# Side-chain recognition at the surface of a bacterial DUF1330 protein

The target is a bacterial DUF1330 domain-containing protein.

Target sequence: MVGRVGFGANAKQKEATMNSEDKFYMLNALWFKPDGGREKYQEYLRAAGPIVLRFGGRPLPSFKPFKAVIGKFDADLIFFVEWPSWTVFKQFMADPDYQAIVHLREEAITDSLLIRCQRLD

Starting minibinder: MKITFKNNEELKEFVKELVEKTKDDFKSLDDLYDYVVGYFEELLKDGLKLSSEKQFYFYAVLSREIEKLKQ

Predicted structure:
């Protein structure tokens, strides 16, 4: 047994622990295809939006990154979706209605980041 | 032996086959899900190149295949 198990380890565990039943926020950063990608993404949103809501997902306000003041970040759109749990998100992804339209996302997007976040406050 | 995927159909078949071959090795579907995700993550570490959207599709397919096992 090591006597240094104390403060640092406990702080990290309390700050960063995620489990599958906790509410979480999914960060989306999207880069659209240049020829019609934005329009295709709107088609995806029209189809996917009702499904997201049915599973309890809550899209939060979206933002257009205008300019990186420091660093490099040039996504076309960023937003969070609040989800009741990771378990619910997986059920959403598995839904047959979603499966039927998920291809629209790939047709719209050159690149994306999808990052599972926990709210700290 | 190098694993690659030409298209979403090949990726889907890979996921279906891996789930089918390993499903009886796990007591819970959450453990199965985590195993398949871990396997995929190791492929990415070992040089599998997939766009972000095909990685997203992997999770969608896996979620569907696991859900089918609940039925």
């Amino acid at each position: 047994m090591v006597g240094r198990v104390g403060f640092g380890a406990n702080a990290k565990q309390k700050e960063a622990t995620m489990n599958s039943e906790d509410k979480f926020y999914m960060l989306n950063a999207l880069w659209f295809k240049p020829d019609g990608g934005r329009e295709k993404y709107q088609e995806y949103l029209r189809a996917a939006g009702p499904i997201v809501l049915r599973f309890g997902g809550r899209p939060l306000p979206s933002f257009k990154p205008f300019k990186a003041v420091i660093g490099k970040f040039d996504a076309d759109l960023i937003f969070f979706v609040e989800w009741p749990s990771w378990t619910v998100f997986k059920q959403f992804m598995a839904d047959p209605d979603y499966q039927a339209i998920v291809h629209l996302r790939e047709e719209a997007i050159t690149d994306s980041l999808l990052i599972r976040c926990q709210r700290l406050d | 032996m190098k694993i690659t995927f030409k298209n979403n159909e090949e990726l889907k078949e890979f996921v279906k086959e891996l789930v089918e071959k390993t499903k009886d090795d796990f007591k819970s579907l959450d453990d199965l899900y985590d195993y398949v995700v871990g396997y995929f993550e190791e492929l990415l570490k070992d040089g599998l190149k997939l766009s972000s959207e095909k990685q997203f599709y992997f999770y969608a397919v896996l979620s569907r295949e696991i859900e089918k096992l609940k039925q």

Every structure and binding outcome here is a prediction, and none comes from measurement.

## The third helix and its flanking contacts

The first mutant combines the binder edits D30S and F56R. In the parent, D30 on helix 2 forms a salt bridge with target K90, while F56 on helix 3 nestles among target M93, Y98, V102, R105 and L114. The calculation strongly disfavors the mutant and finds no reliable pose. Placing a charge in a largely nonpolar pocket, beside target R105, is probably costly, though the salt bridge is removed too.

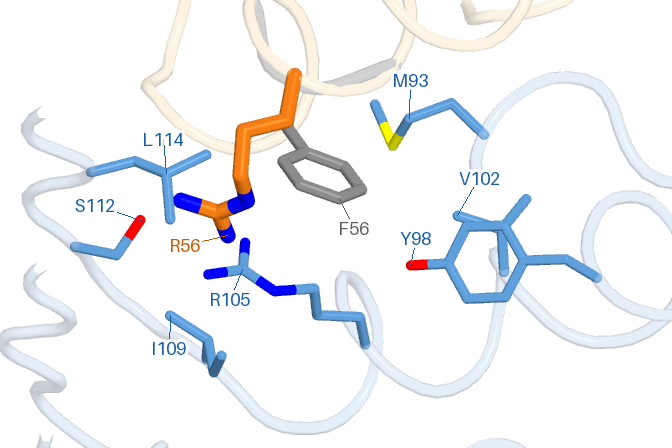
F56R overlaid on the parent's pose near M93, Y98 and R105, with the old side chain gray, the new one orange and target residues blue. Throughout, dashed lines are the polar contacts of just the one model drawn; the discussion ignores those that don't recur across predictions.

Next, F56D replaces the same ring, and S63V alters a helix 3 serine lying against target M93 and A94. This pair is also heavily disfavored. Its placement is uncertain; aspartate could complement target R105 in charge, but seems too short and polar to stand in for phenylalanine.

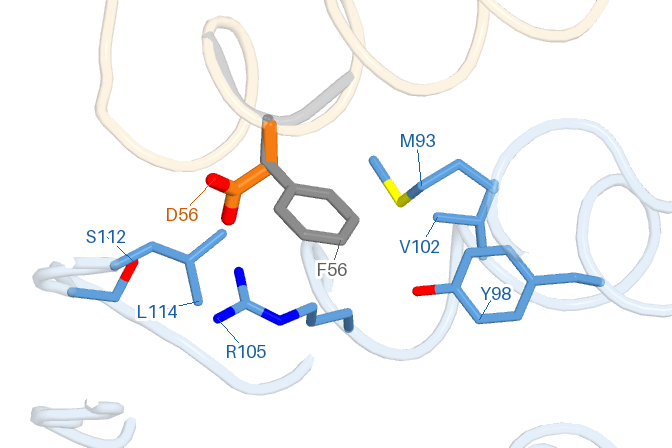
F56D on the parent's pose, among target M93, Y98, V102 and R105.

K54R and Y59H both lie on helix 3, where K54 pairs with target E106 and Y59 grazes target M93. The calculation favors this mutant, which becomes the parent. R54 only brushes E106, and H59 makes similarly faint contact with M93, so the contacts do not explain the gain.

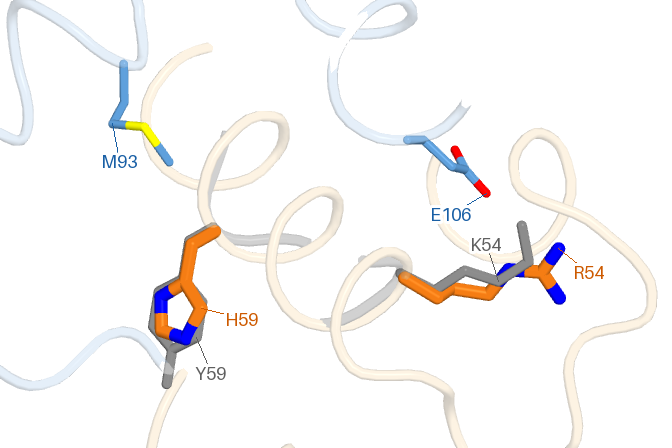
K54R and Y59H with target E106 and M93.

N8E changes a helix 1 residue hydrogen-bonded to target E106. It comes with E53A, at a helix 3 glutamate that bridges to target R105, hydrogen-bonds to S112 and rests on E106 and I109. The mutant is disfavored. A53 keeps the packing without the polar bonds, and E8 brings a like charge close to E106. Either could outweigh the new contacts of binder R54 with E106 and H59 with M93.

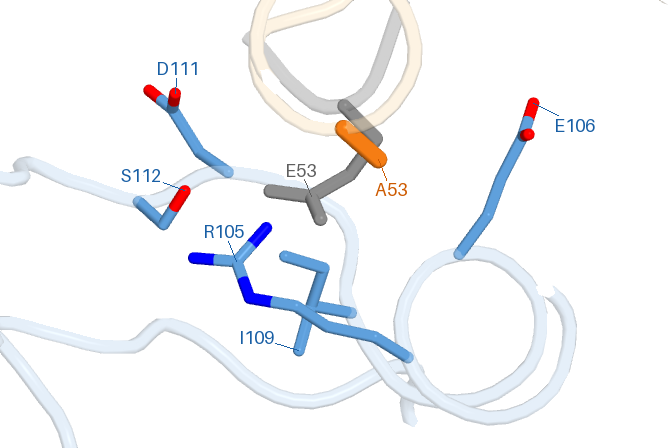
E53A beside target R105, E106, I109 and S112.

Binder Y33 on helix 2 leans on target W86 and K90, and R64 on helix 3 lies against target A94 and Q99. Making both acidic, with Y33E and R64E, is strongly disfavored by the calculation. No dependable complex emerges, perhaps because glutamate offers less packing surface than either original residue.

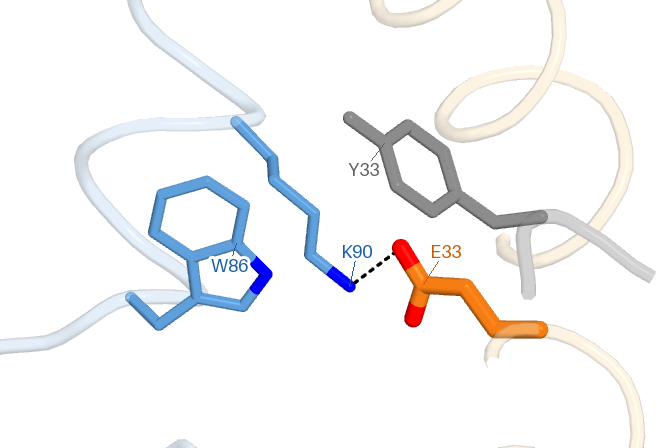
Y33E beside target W86 and K90.

E53I removes the glutamate that binds target R105 and S112, while A60T enlarges a helix 3 alanine with a backbone hydrogen bond to target Q99. The calculation is essentially indifferent, and the parent stays. I53 spreads across target E106, I109, T110 and D111, and T60 keeps the backbone bond. Broader packing may offset the lost polar bonds, which include one from binder S52 to target S112.

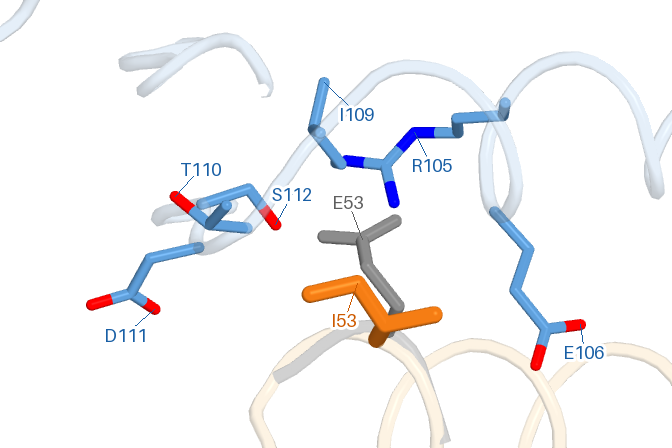
E53I with target R105, I109, T110 and D111.

## The pocket lined by M93, Y98 and V102

R54F replaces the arginine brushing target E106, and F56Y adds a hydroxyl to the ring in the target's pocket. Together they are disfavored by a wide margin. F54 makes no lasting contact. Y56 keeps most of the packing and hydrogen-bonds to target Y98, while binder S52 loses a bond to target S112. The pocket may accommodate a hydroxyl poorly, but losing the arginine could also be responsible.

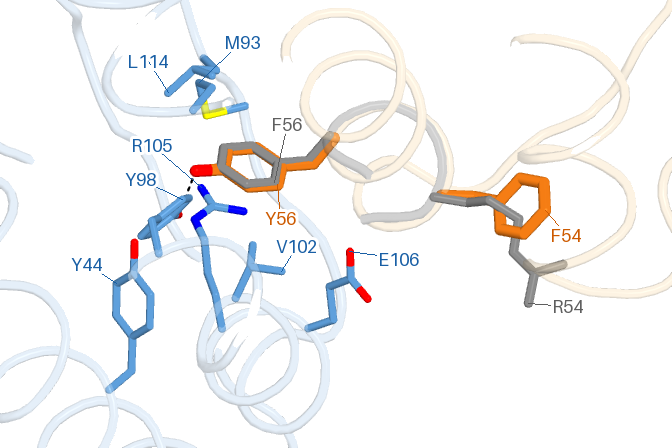
F56Y and R54F with target Y44, Y98, V102 and E106.

D30E lengthens the acid paired with target K90, and A60V adds bulk at the backbone contact with target Q99. The mutant is neither favored nor disfavored, and is not carried forward. E30 scarcely reaches K90, while V60 keeps the backbone bond and adds packing on target M93 and V102. Gains and losses may cancel, since binder F56 loses touch with target V102, and binder Y33 with target W86.

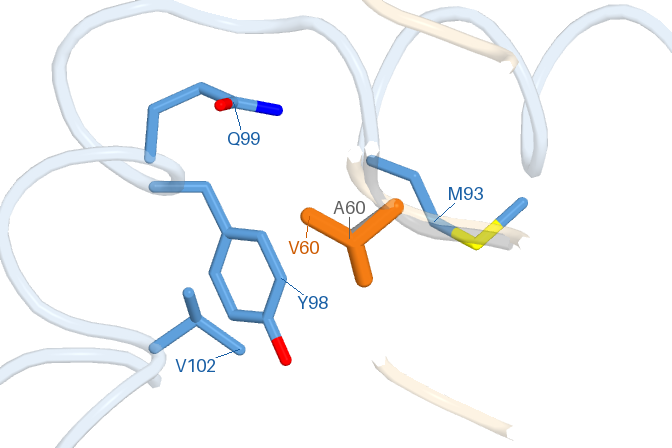
A60V near target M93, Q99 and V102.

F56Q puts an amide in place of the pocket's ring, and K70Q changes a late helix 3 residue that just grazes target Q91. The calculation weighs heavily against the pair. It yields no trustworthy pose, and because K70 is so peripheral, the missing ring is the likelier cause.

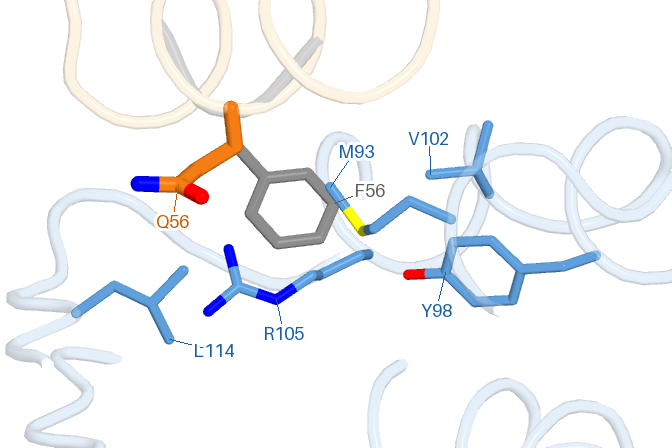
F56Q on the parent's pose, near target M93, Y98 and L114.

Binder S52, on helix 3, hydrogen-bonds to target D111 and to both the side chain and backbone of S112. S52Q extends it, while F56A trims the pocket residue to a methyl group. The result is strongly disfavored, and the binder cannot be placed with confidence. Alanine would leave the pocket mostly empty, and glutamine may be too long for the serine's close bonds.

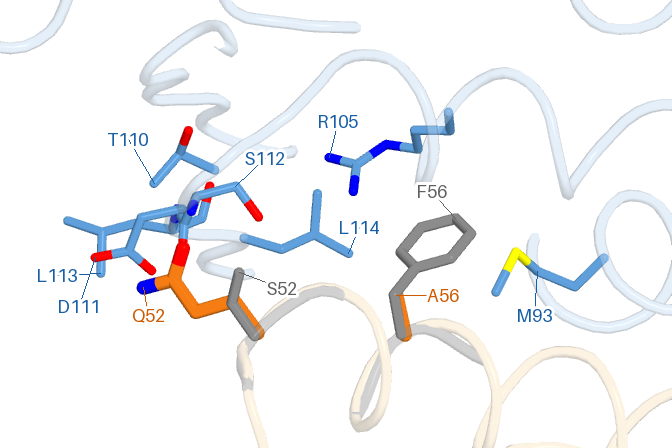
F56A and S52Q on the parent's pose, with target M93, D111, S112 and L114.

N8H alters the binder's hydrogen bond partner for target E106, alongside a second use of F56Q at the pocket. Again the calculation strongly disfavors the mutant and leaves its pose unresolved. The same result with different companion edits points toward glutamine being a poor substitute for the ring.

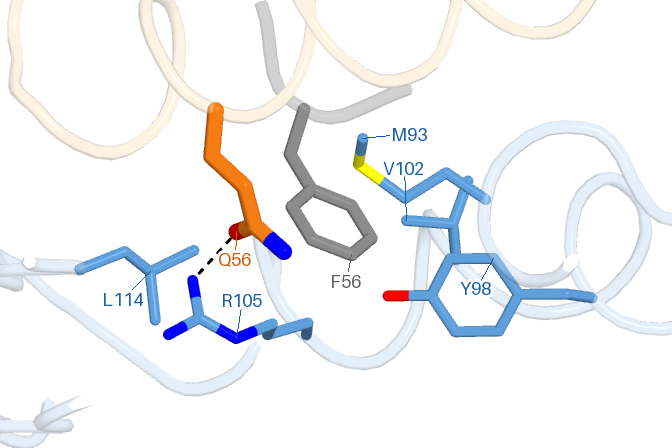
F56Q among target M93, Y98, V102 and R105.

E53I again replaces the partner of target R105, now with S63L at the serine against target K90, M93 and A94. This combination is sharply disfavored. I53 packs as it did before and L63 retains the serine's neighbors, but the binder shifts and its R64 loses target A94. Since E53I was tolerated with A60T, the suspicion falls on leucine crowding a close approach between helices.

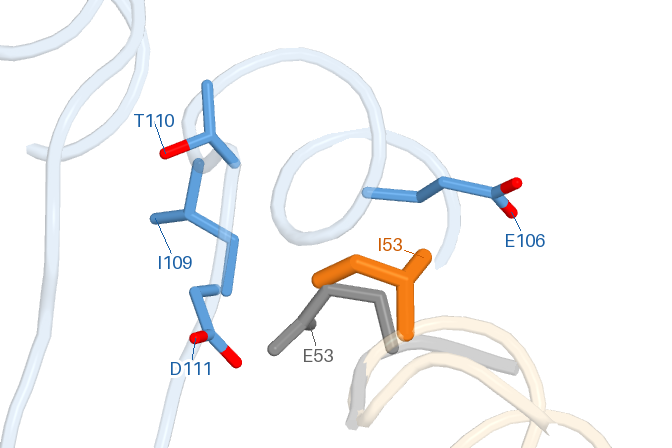
E53I near target E106, I109, T110 and D111, with the parent overlaid on the mutant's pose.

F56L keeps the pocket residue hydrophobic, and R64M removes the charge lying over target A94 and Q99. The calculation disfavors this mutant by a large margin. No convincing pose forms, suggesting that the pocket needs a flat ring as well as hydrophobicity, although R64M may contribute.

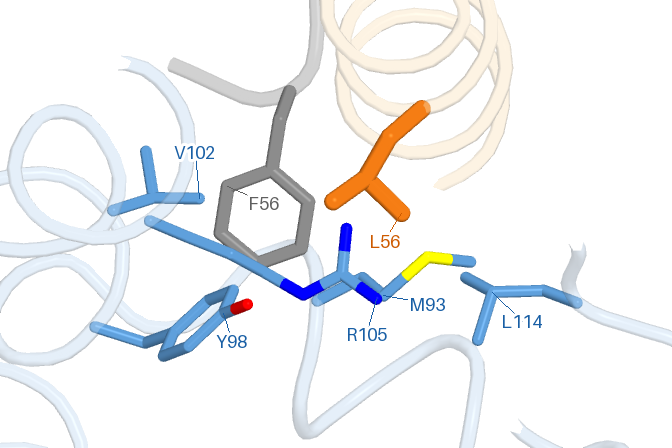
F56L with target M93, Y98, V102 and L114.

## The surfaces around A94, Q99 and R105

E53L replaces the glutamate bonded to target R105 and S112, and A60H puts a ring at the alanine beside target Q99. The pair is disfavored. L53 rests on target E106, I109 and T110, while H60 packs against M93, Q99 and V102 and hydrogen-bonds to the M93 backbone. The binder shifts and its S52 loses a bond to target S112, so the added bulk may come at the expense of the original fit.

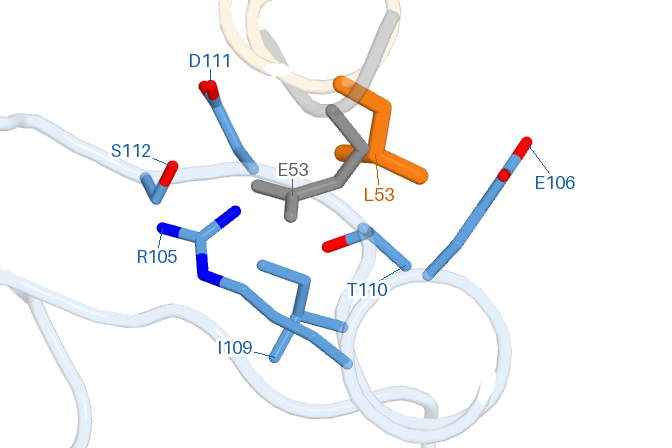
E53L beside target R105, E106, I109 and T110.

M1E changes the binder's first residue, which has no stable target contact, and S63A removes the hydroxyl facing target K90, M93 and A94. Favored by the calculation, this mutant becomes the parent. E1 remains out of contact and A63 keeps the same neighbors, while binder R54 now bridges to target E106 and binder H59 packs on target M93. Alanine's small size and helix preference may improve the fit, though its effect cannot be separated from that of M1E.

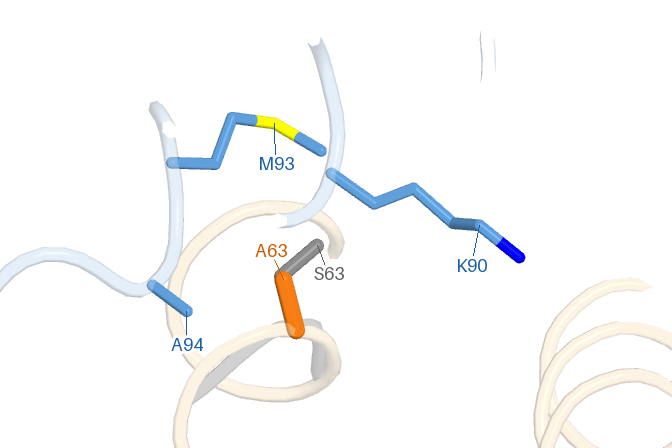
S63A against target K90, M93 and A94.

N8G removes the side chain bonded to target E106, and A60K lengthens the residue beside target Q99. The calculation comes down firmly against them. K60 keeps the backbone bond, touches target V102 and bridges to E106, but binder G8, E53 and R54 all lose their hold on E106. Lysine appears to compete with existing partners, and glycine may also loosen helix 1.

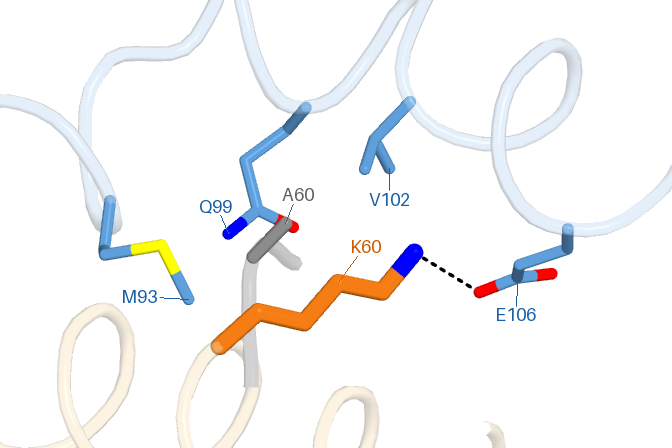
A60K with target M93, Q99, V102 and E106.

D30A takes away the acid paired with target K90, while A60R brings a long basic side chain to the Q99 contact. This mutant is disfavored. A30 hardly touches K90, and R60 packs on target M93 and V102 and bridges to E106. Meanwhile, hydrogen bonds from binder N8 to target E106 and binder S52 to target S112 disappear. As with lysine, the new salt bridge may not repay what is lost.

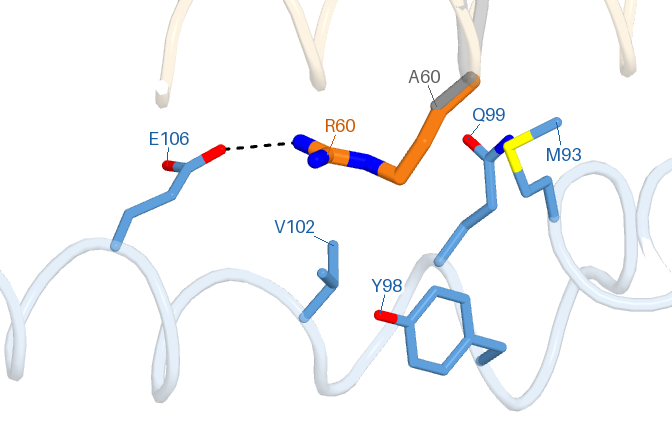
A60R near target M93, Q99, V102 and E106, with the parent overlaid on the mutant's pose.

E53D shortens the acid that binds target R105 and S112, and A63S restores the hydroxyl facing target K90, M93 and A94. The calculation strongly disfavors the mutant. D53 keeps its salt bridge but no longer bonds to S112, S63 retains its neighbors, and binder R54 loses its bridge to target E106. Shorter reach and weaker helix preference are both plausible costs, and neither edit can be blamed alone.

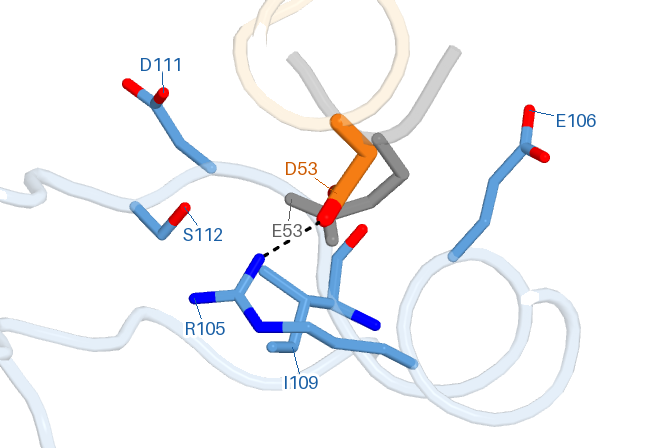
E53D beside target R105, E106, I109 and S112.

## The interface as a whole

The best design carries M1E, K54R, Y59H and S63A. The calculation favors it greatly over the starting binder and models its interface with confidence.

Final sequence: EKITFKNNEELKEFVKELVEKTKDDFKSLDDLYDYVVGYFEELLKDGLKLSSERQFYFHAVLAREIEKLKQ

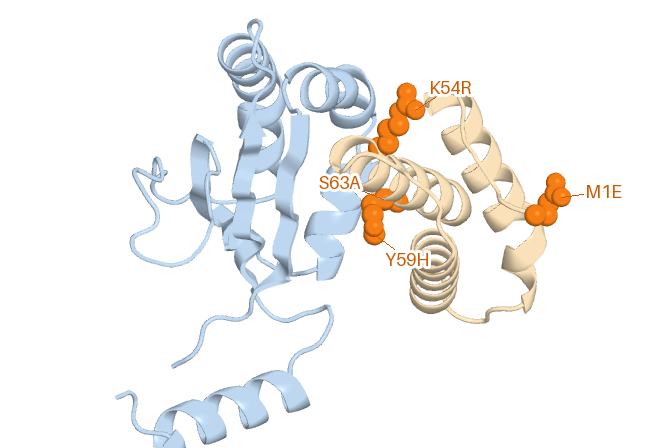
The final complex, with the target pale blue, the binder pale orange and side chains that differ from the start as orange spheres.

The predictions favor a binder whose third helix seats F56 among target M93, Y98, V102, R105 and L114. Every mutant replacing this phenylalanine is strongly disfavored, though each carries a second edit.

Nearby, they favor small side chains. Alanine suits binder position 63, against target K90, M93 and A94. Position 60 accepts alanine and appears to tolerate threonine or valine, whereas mutants with histidine, lysine or arginine there lose ground despite added contacts.

At the polar edge, the preferred arrangement has binder S52 bonded to target D111 and S112, E53 reaching target R105 and S112, and N8 and R54 engaging target E106. Isoleucine can serve at position 53 in one combination, without a gain. Binder D30 and Y33 cover target K90, H59 rests on target M93, and R64 lies over target A94 and Q99.

The predictions argue against charging or emptying the phenylalanine pocket, adding bulk at positions 60 and 63, placing another acid beside target E106, and gaining a salt bridge at the cost of established bonds.